The target was cathepsin K, a cysteine protease, from a fish of the Percomorphaceae, with the sequence: MPKQKQHCSYNAAAKTAECKGFEEIPEGNELALAAALSEVGPLSVAINAKGLQFQFYGQGIYYNPECNEDKLNHAMLLVGYGETPEGKKYWIVKNSHGVLWGQQGYIWIARDRENHCGIASDASYPLM

The starting design was a helical minibinder of 83 residues: MSESEKEDLRALMDRAYEELKKEGVSFSEEEKEILFKAAVEMLELGEPSPERRVEVLKKYSKDPEVLEKARKLYKMMQIVAQQ

Computed backbone of the complex, before any changes:
Amino acid sequence: MPKQKQHCSYNAAAKTAECKGFEEIPEGNELALAAALSEVGPLSVAINAKGLQFQFYGQGIYYNPECNEDKLNHAMLLVGYGETPEGKKYWIVKNSHGVLWGQQGYIWIARDRENHCGIASDASYPLM
Amino acid sequence: MSESEKEDLRALMDRAYEELKKEGVSFSEEEKEILFKAAVEMLELGEPSPERRVEVLKKYSKDPEVLEKARKLYKMMQIVAQQ
């Protein structure tokens, strides 16, 4: 799929200059995702949320070994990232199910685990 | 829910039942069927709050022992789902 046009997604001037339209994060690049989040704030992301592992998420870092990038079927709002004292990295993502799901409406998704569930595959933000 | 999704749910519940049995908590076949129906309803509501889960459970049983075992089952399902 030719959605990997790096000119727009990697252009530092587009991130720091007034690039019109919107900016896409380099597909699958979690370092770029973290940088974009820190620079512009919350980002639209999508994941492969297939299976009961997502539905029964309650707390902790979500990791689903059956998860992949093939069918991004659930959109959410990436708001932050973190790391436990044991060094386990995660993304902080707001789910669309309200505050009663997960950790007060949030899920911690494994970070730097090979683009887990496609978290970095379809991230974008509008240019203001 | 599709029949495939219901089969996946039963398999997850069966794994949780096996783990709870090791901890001395067992369920009759009637209890398992009631809790399956409750779980389907909960999933169709989109993962309701702890309070809403109790409301759904009470549609299927008012027995305090069943309700307590159901709470343990839900926690175990969350654990085994992440394995």

The site centred on a helical stretch of the target carrying Leu52, Gln53, Gln55 and Phe56. Binder Leu9 and Leu12, in helix 1, lay against target Leu52. The ring of target Phe56 was surrounded by binder Leu12, by Leu43 in helix 2, and by Tyr74, Met77 and Gln78 in helix 4. At the margins, binder Leu43 touched target Gln55, Ala81 touched target Gln53, and Gln82 hydrogen-bonded to the backbone of target Gln59. All structures and binding outcomes described here were predicted by computer, and none was measured.

The Ser2→Asp/Glu47→Ala/Ser49→Asn mutations raised predicted affinity for the target. Binder Glu47, in a loop, had made no lasting contact, whereas Ala47 rested against target His97. A methyl group can approach a ring without the cost of stripping water from a carboxylate, which may have helped. Loop positions 2 and 49 made no steady contact before or after, but the gain could not be assigned to any one mutation. This mutant became the best design so far.

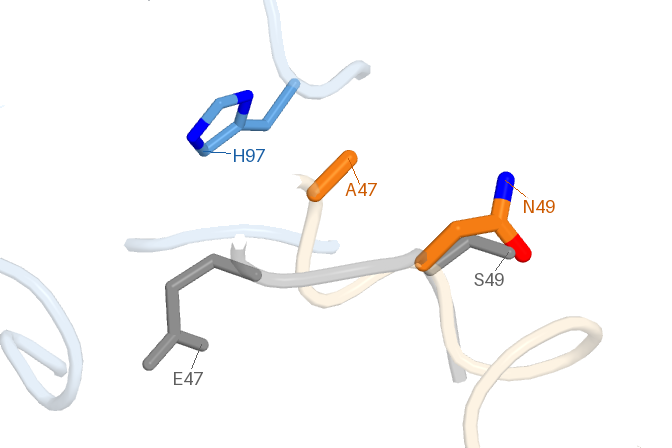
Glu47→Ala and Ser49→Asn near target His97, with the old binder laid onto the new pose, old side chains in gray, new ones in orange and target residues in blue. In every panel, a dashed line is a polar contact in that particular model; a bond that most other predictions lack is treated as absent in the text.

For the Asp8→Phe variant, predicted affinity fell sharply relative to the best design so far. Binder Asp8, in helix 1, had only grazed target Leu52. An aromatic ring beside a leucine can add hydrophobic contact, but this mutant could not be placed on the target with confidence. The ring may have been too large for the edge of the site, and the mutation was discarded.

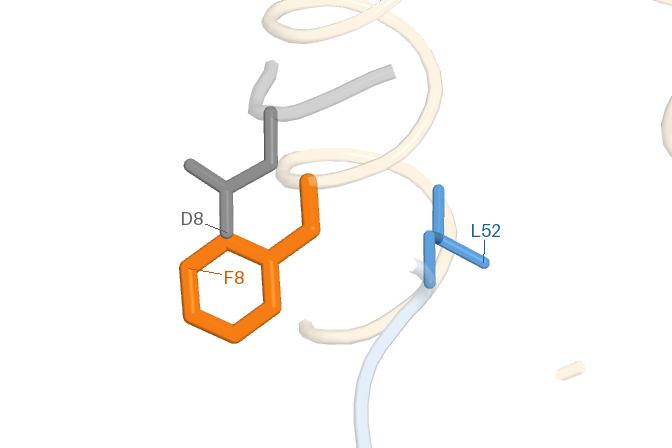
Asp8→Phe beside target Leu52.

According to the model, Ser4→Lys/Ser61→Asp likely enhanced binding by a wide margin. Neither binder position, 4 in helix 1 or 61 in a loop, held a steady contact before or after. Elsewhere, binder Met42 now met target Phe56, and Pro48 met target Gln55 and Phe56. The added charges may have shifted the fold or its seating, though the contacts did not show how. Both mutations were carried forward in the new best design.

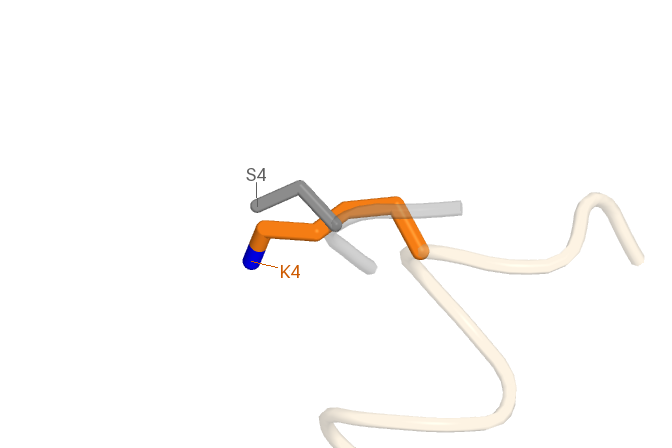
Ser4→Lys, with no target residue near enough to be drawn.

The Arg10→Lys mutation left predicted affinity about the same. It exchanged one long, positive side chain for another in binder helix 1, and neither engaged the target, consistent with the lack of effect. Arg10 was retained.

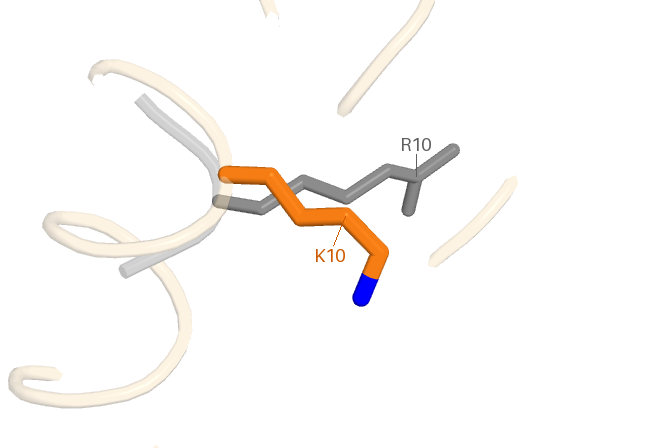
Arg10→Lys, with no target residue near enough to be drawn.

For the Met42→Ile variant, computed affinity dropped steeply. Binder Met42, in helix 2, had lain against target Phe56, and without it the model found no reliable arrangement of the complex. Methionine is long and flexible enough to mould itself to an aromatic ring. Isoleucine is also hydrophobic, but it is shorter and branches near the backbone, so it probably fitted the space poorly. Met42 was kept.

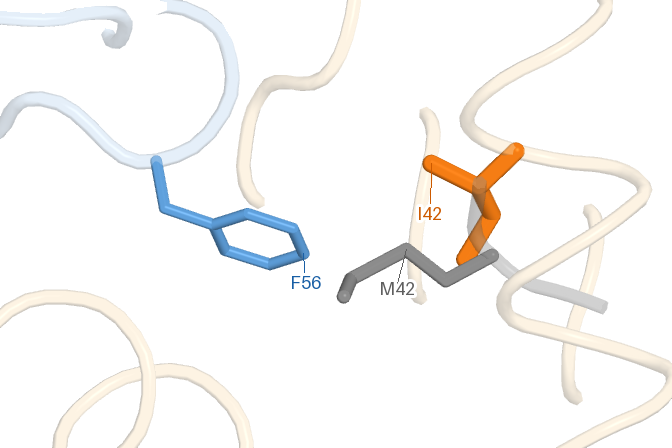
Met42→Ile beside target Phe56.

The model indicated that Leu9→Phe/Ile79→Lys likely diminished binding greatly. Binder Leu9 by now touched both target Leu52 and Phe56, while Ile79, in helix 4, had no steady partner on the target. The mutant had no trustworthy bound structure. Either the larger ring at the interface or the new charge in helix 4 could have been responsible, and neither was adopted.

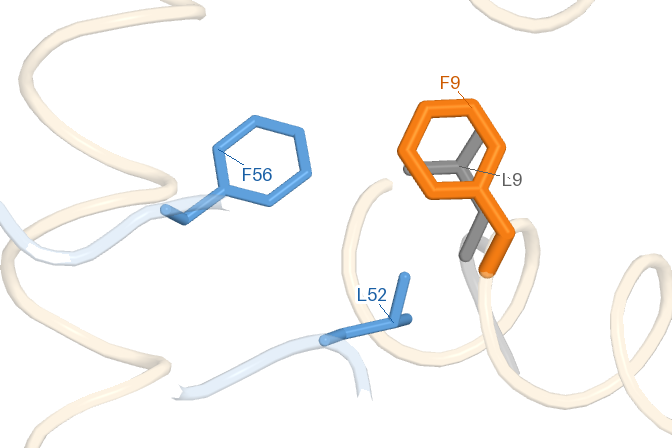
Leu9→Phe beside target Leu52 and Phe56.

The Leu9→Phe mutation alone severely compromised predicted affinity. Again the complex could not be modelled with confidence, so this change was sufficient for a large loss without Lys79. Leucine apparently filled the space beside target Leu52 and Phe56 well, whereas a broad, rigid ring may have crowded its neighbours. Leu9 stayed.

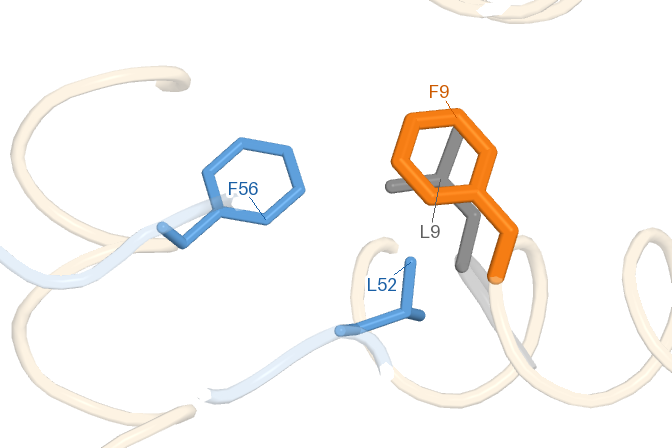
Leu9→Phe as a single mutation, with target Leu52 and Phe56.

For the Leu9→Phe/Phe36→Ile variant, predicted affinity fell far below that of the best design so far. Binder Phe36, in helix 2, had made no regular contact with the target. Reducing its size did not make up for the ring at position 9, and the binding mode remained uncertain. The pair was set aside.

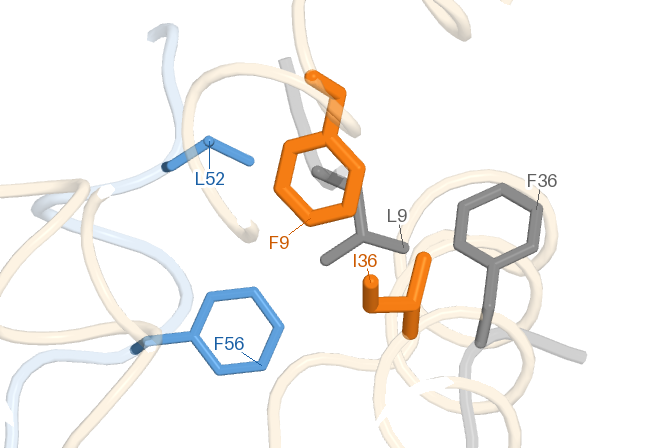
Leu9→Phe and Phe36→Ile, with target Leu52 and Phe56.

By the model's estimate, Leu12→Thr/Pro48→Gly/Gln78→Leu likely weakened binding drastically. All three binder residues had touched target Phe56, with Leu12 also reaching target Leu52, Pro48 reaching Gln55, and Gln78 reaching Gly58. Threonine offered less nonpolar surface, glycine loosened the loop, and leucine removed a polar amide. No dependable complex emerged, and the blame could not be divided among the mutations. None was kept.

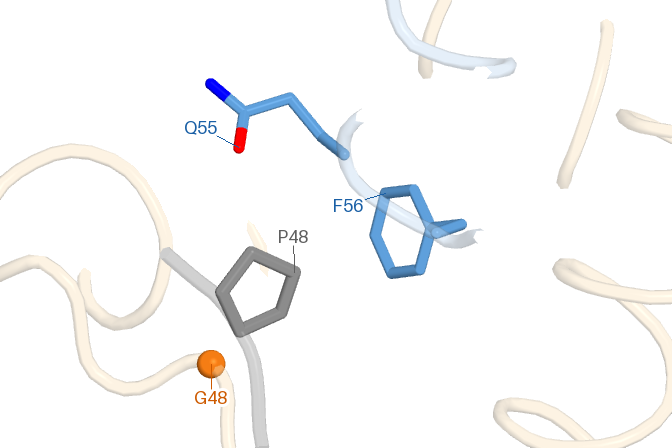
Pro48→Gly near target Gln55 and Phe56, with the mutant laid onto the earlier design's pose.

The Arg53→Phe mutation boosted predicted affinity. Binder position 53, in helix 3, held no steady contact with the target as either residue. Elsewhere, binder Leu43 regained its starting contact with target Gln55, and Pro48 lost touch with target Phe56. The ring may have altered packing within the binder, but the contacts did not establish a cause. This mutant became the best design so far.

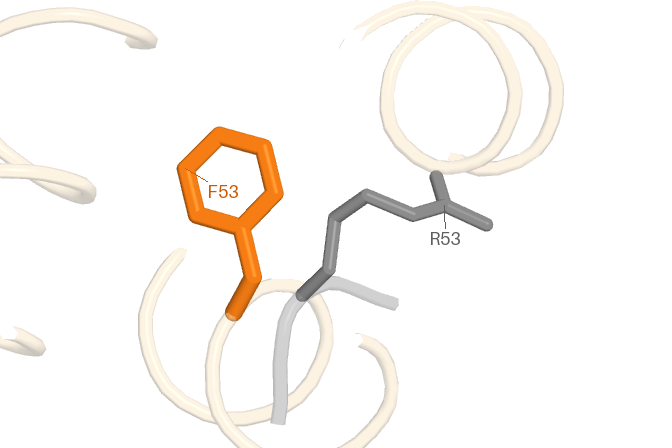
Arg53→Phe in the binder, with no target residue near enough to be drawn.

For the Asn49→Gly variant, modelled affinity declined sharply. In the best design so far, binder Asn49 had come to rest against target Leu100, and glycine lost that contact. Removing the side chain probably also made the binder loop more mobile and costlier to fix in place. Asn49 was retained.

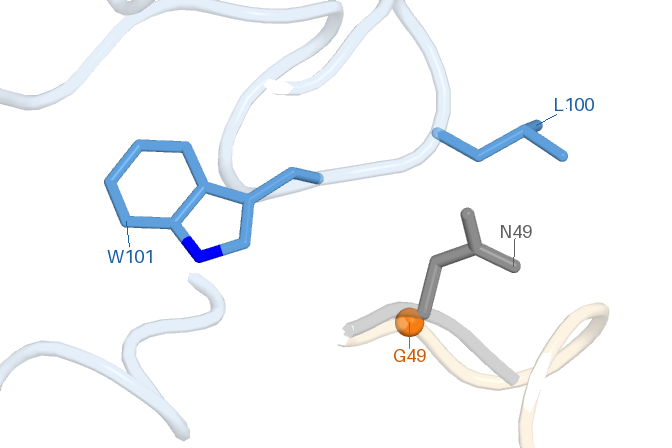
Asn49→Gly near target Leu100 and Trp101.

From the calculations, Asn49→Glu likely diminished binding, though less than glycine had. Binder Glu49 still touched target Leu100, so contact alone was not enough. Together, the two mutants suggested that a compact, neutral side chain suited this nonpolar neighbour better than a longer, charged one or none. The mutation was not adopted.

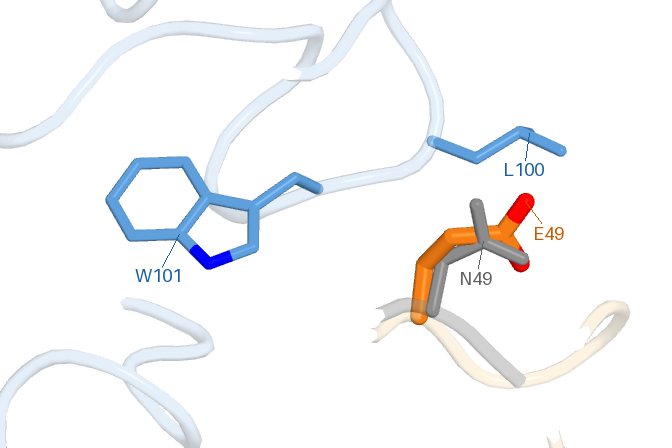
Asn49→Glu near target Leu100 and Trp101.

The Pro48→Asn mutation greatly reduced predicted affinity. Binder Pro48 had nestled against target Gln55 and Trp101. Asparagine formed a hydrogen bond to Gln55 but gave up the contact with Trp101. Proline both stiffens a loop and packs well against aromatic rings, and an exposed hydrogen bond, competing with water, was probably a poor substitute. Pro48 remained.

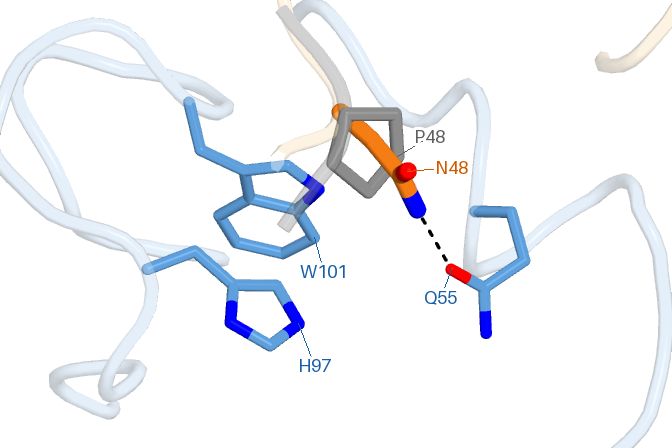
Pro48→Asn among target Gln55, His97 and Trp101.

For the Tyr74→Leu/Ala81→Gly variant, predicted affinity fell a long way. Binder Leu74 still touched target Phe56 but lacked an aromatic ring. Ala81 had brushed target Leu52, Gln53 and Phe56, whereas glycine, which tends to destabilize helices, brushed only Gln53. Binder Pro48 regained target Phe56, but Leu43 lost target Gln55, Glu51 lost Leu100, and Gln78 lost Gly58. One or both changes in helix 4 seemed to have shifted the whole interface, and both were rejected.

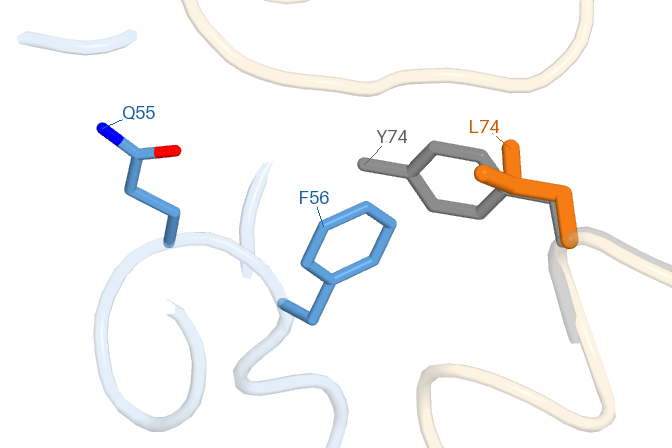
Tyr74→Leu near target Gln55 and Phe56.

In the model, Leu12→Met/Ala47→Ser/Gln78→His likely impaired binding severely. Binder Met12 kept target Leu52 and Phe56 as partners, and Ser47 kept target His97. His78 hydrogen-bonded to the target backbone at Phe56, Gly58 and Gln59 and lay against Tyr57, Gly58 and Gln59, although it no longer packed against Phe56. Binder Ala81 also settled against target Gln53. This richer network did not explain the loss, which might have reflected poorer nonpolar packing at any of the three positions. The mutant was discarded.

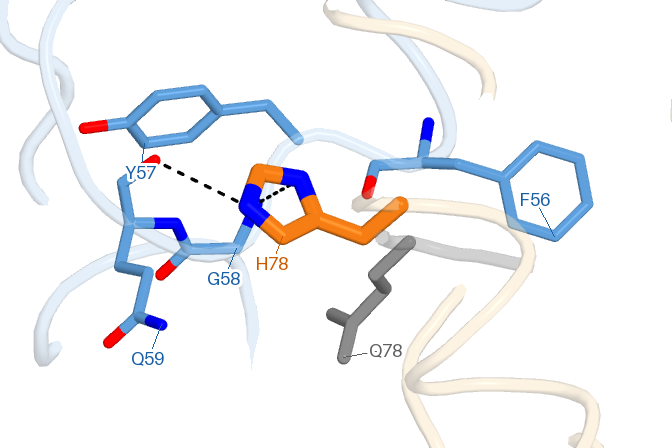
Gln78→His beside target Phe56, Tyr57, Gly58 and Gln59.

The Leu9→Phe/Leu12→Gly/Ala47→Leu mutations heavily compromised predicted affinity. This time binder Phe9 did sit against target Leu52 and Phe56, perhaps because glycine made room one helical turn away. However, Gly12 lost both of those partners, and binder Gln78 lost target Gly58. Leu47 still touched target His97, but its own effect could not be separated. None of these mutations was carried forward.

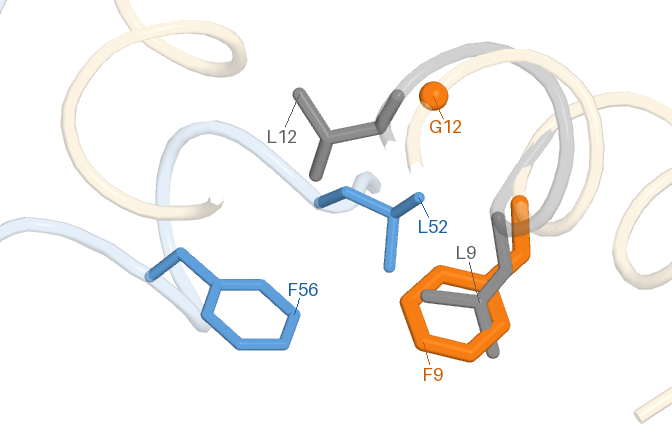
Leu9→Phe and Leu12→Gly beside target Leu52 and Phe56.

The best design overall was therefore the one carrying Ser2→Asp/Ser4→Lys/Glu47→Ala/Ser49→Asn/Arg53→Phe/Ser61→Asp. It was predicted to bind far better than the starting design, with a confidently modelled interface. Its sequence was: MDEKEKEDLRALMDRAYEELKKEGVSFSEEEKEILFKAAVEMLELGAPNPERFVEVLKKYDKDPEVLEKARKLYKMMQIVAQQ

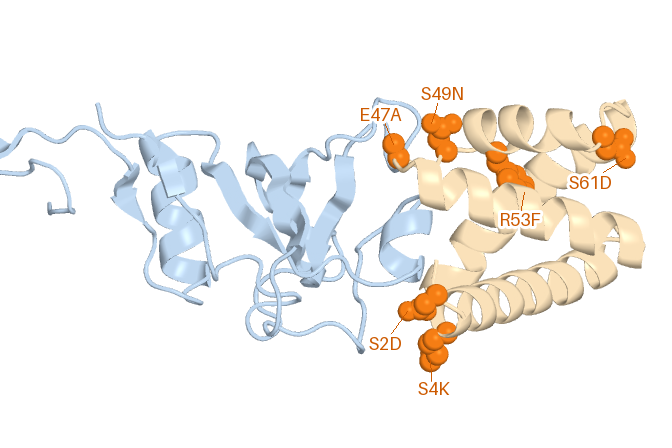
The whole final complex, with the target in pale blue, the binder in pale orange and side chains that differ from the start as orange spheres.

Against this target, the predictions favored a close-fitting, largely hydrophobic cradle for Phe56 and Leu52. Binder Leu9 and Leu12 covered both, while Met42, Leu43, Tyr74, Met77 and Gln78 enclosed Phe56, and Gln82 hydrogen-bonded to the backbone of target Gln53. Leucine was preferred to phenylalanine at position 9, and flexible methionine to branched isoleucine at 42. The support for Leu12, Tyr74 and Gln78 was less direct, because they were changed only in combinations.

A second patch paired binder Ala47 with target His97, Pro48 with target Gln55 and Trp101, and Asn49 and Glu51 with target Leu100. Here the predictions favored a rigid proline at 48 and a compact, neutral side chain at 49. Changes away from the interface, such as Phe53 and the Lys4/Asp61 pair, also improved predicted binding. The changes to avoid were aromatic bulk at binder positions 8 and 9, glycine or glutamate at 49, and trading close packing for additional hydrogen bonds.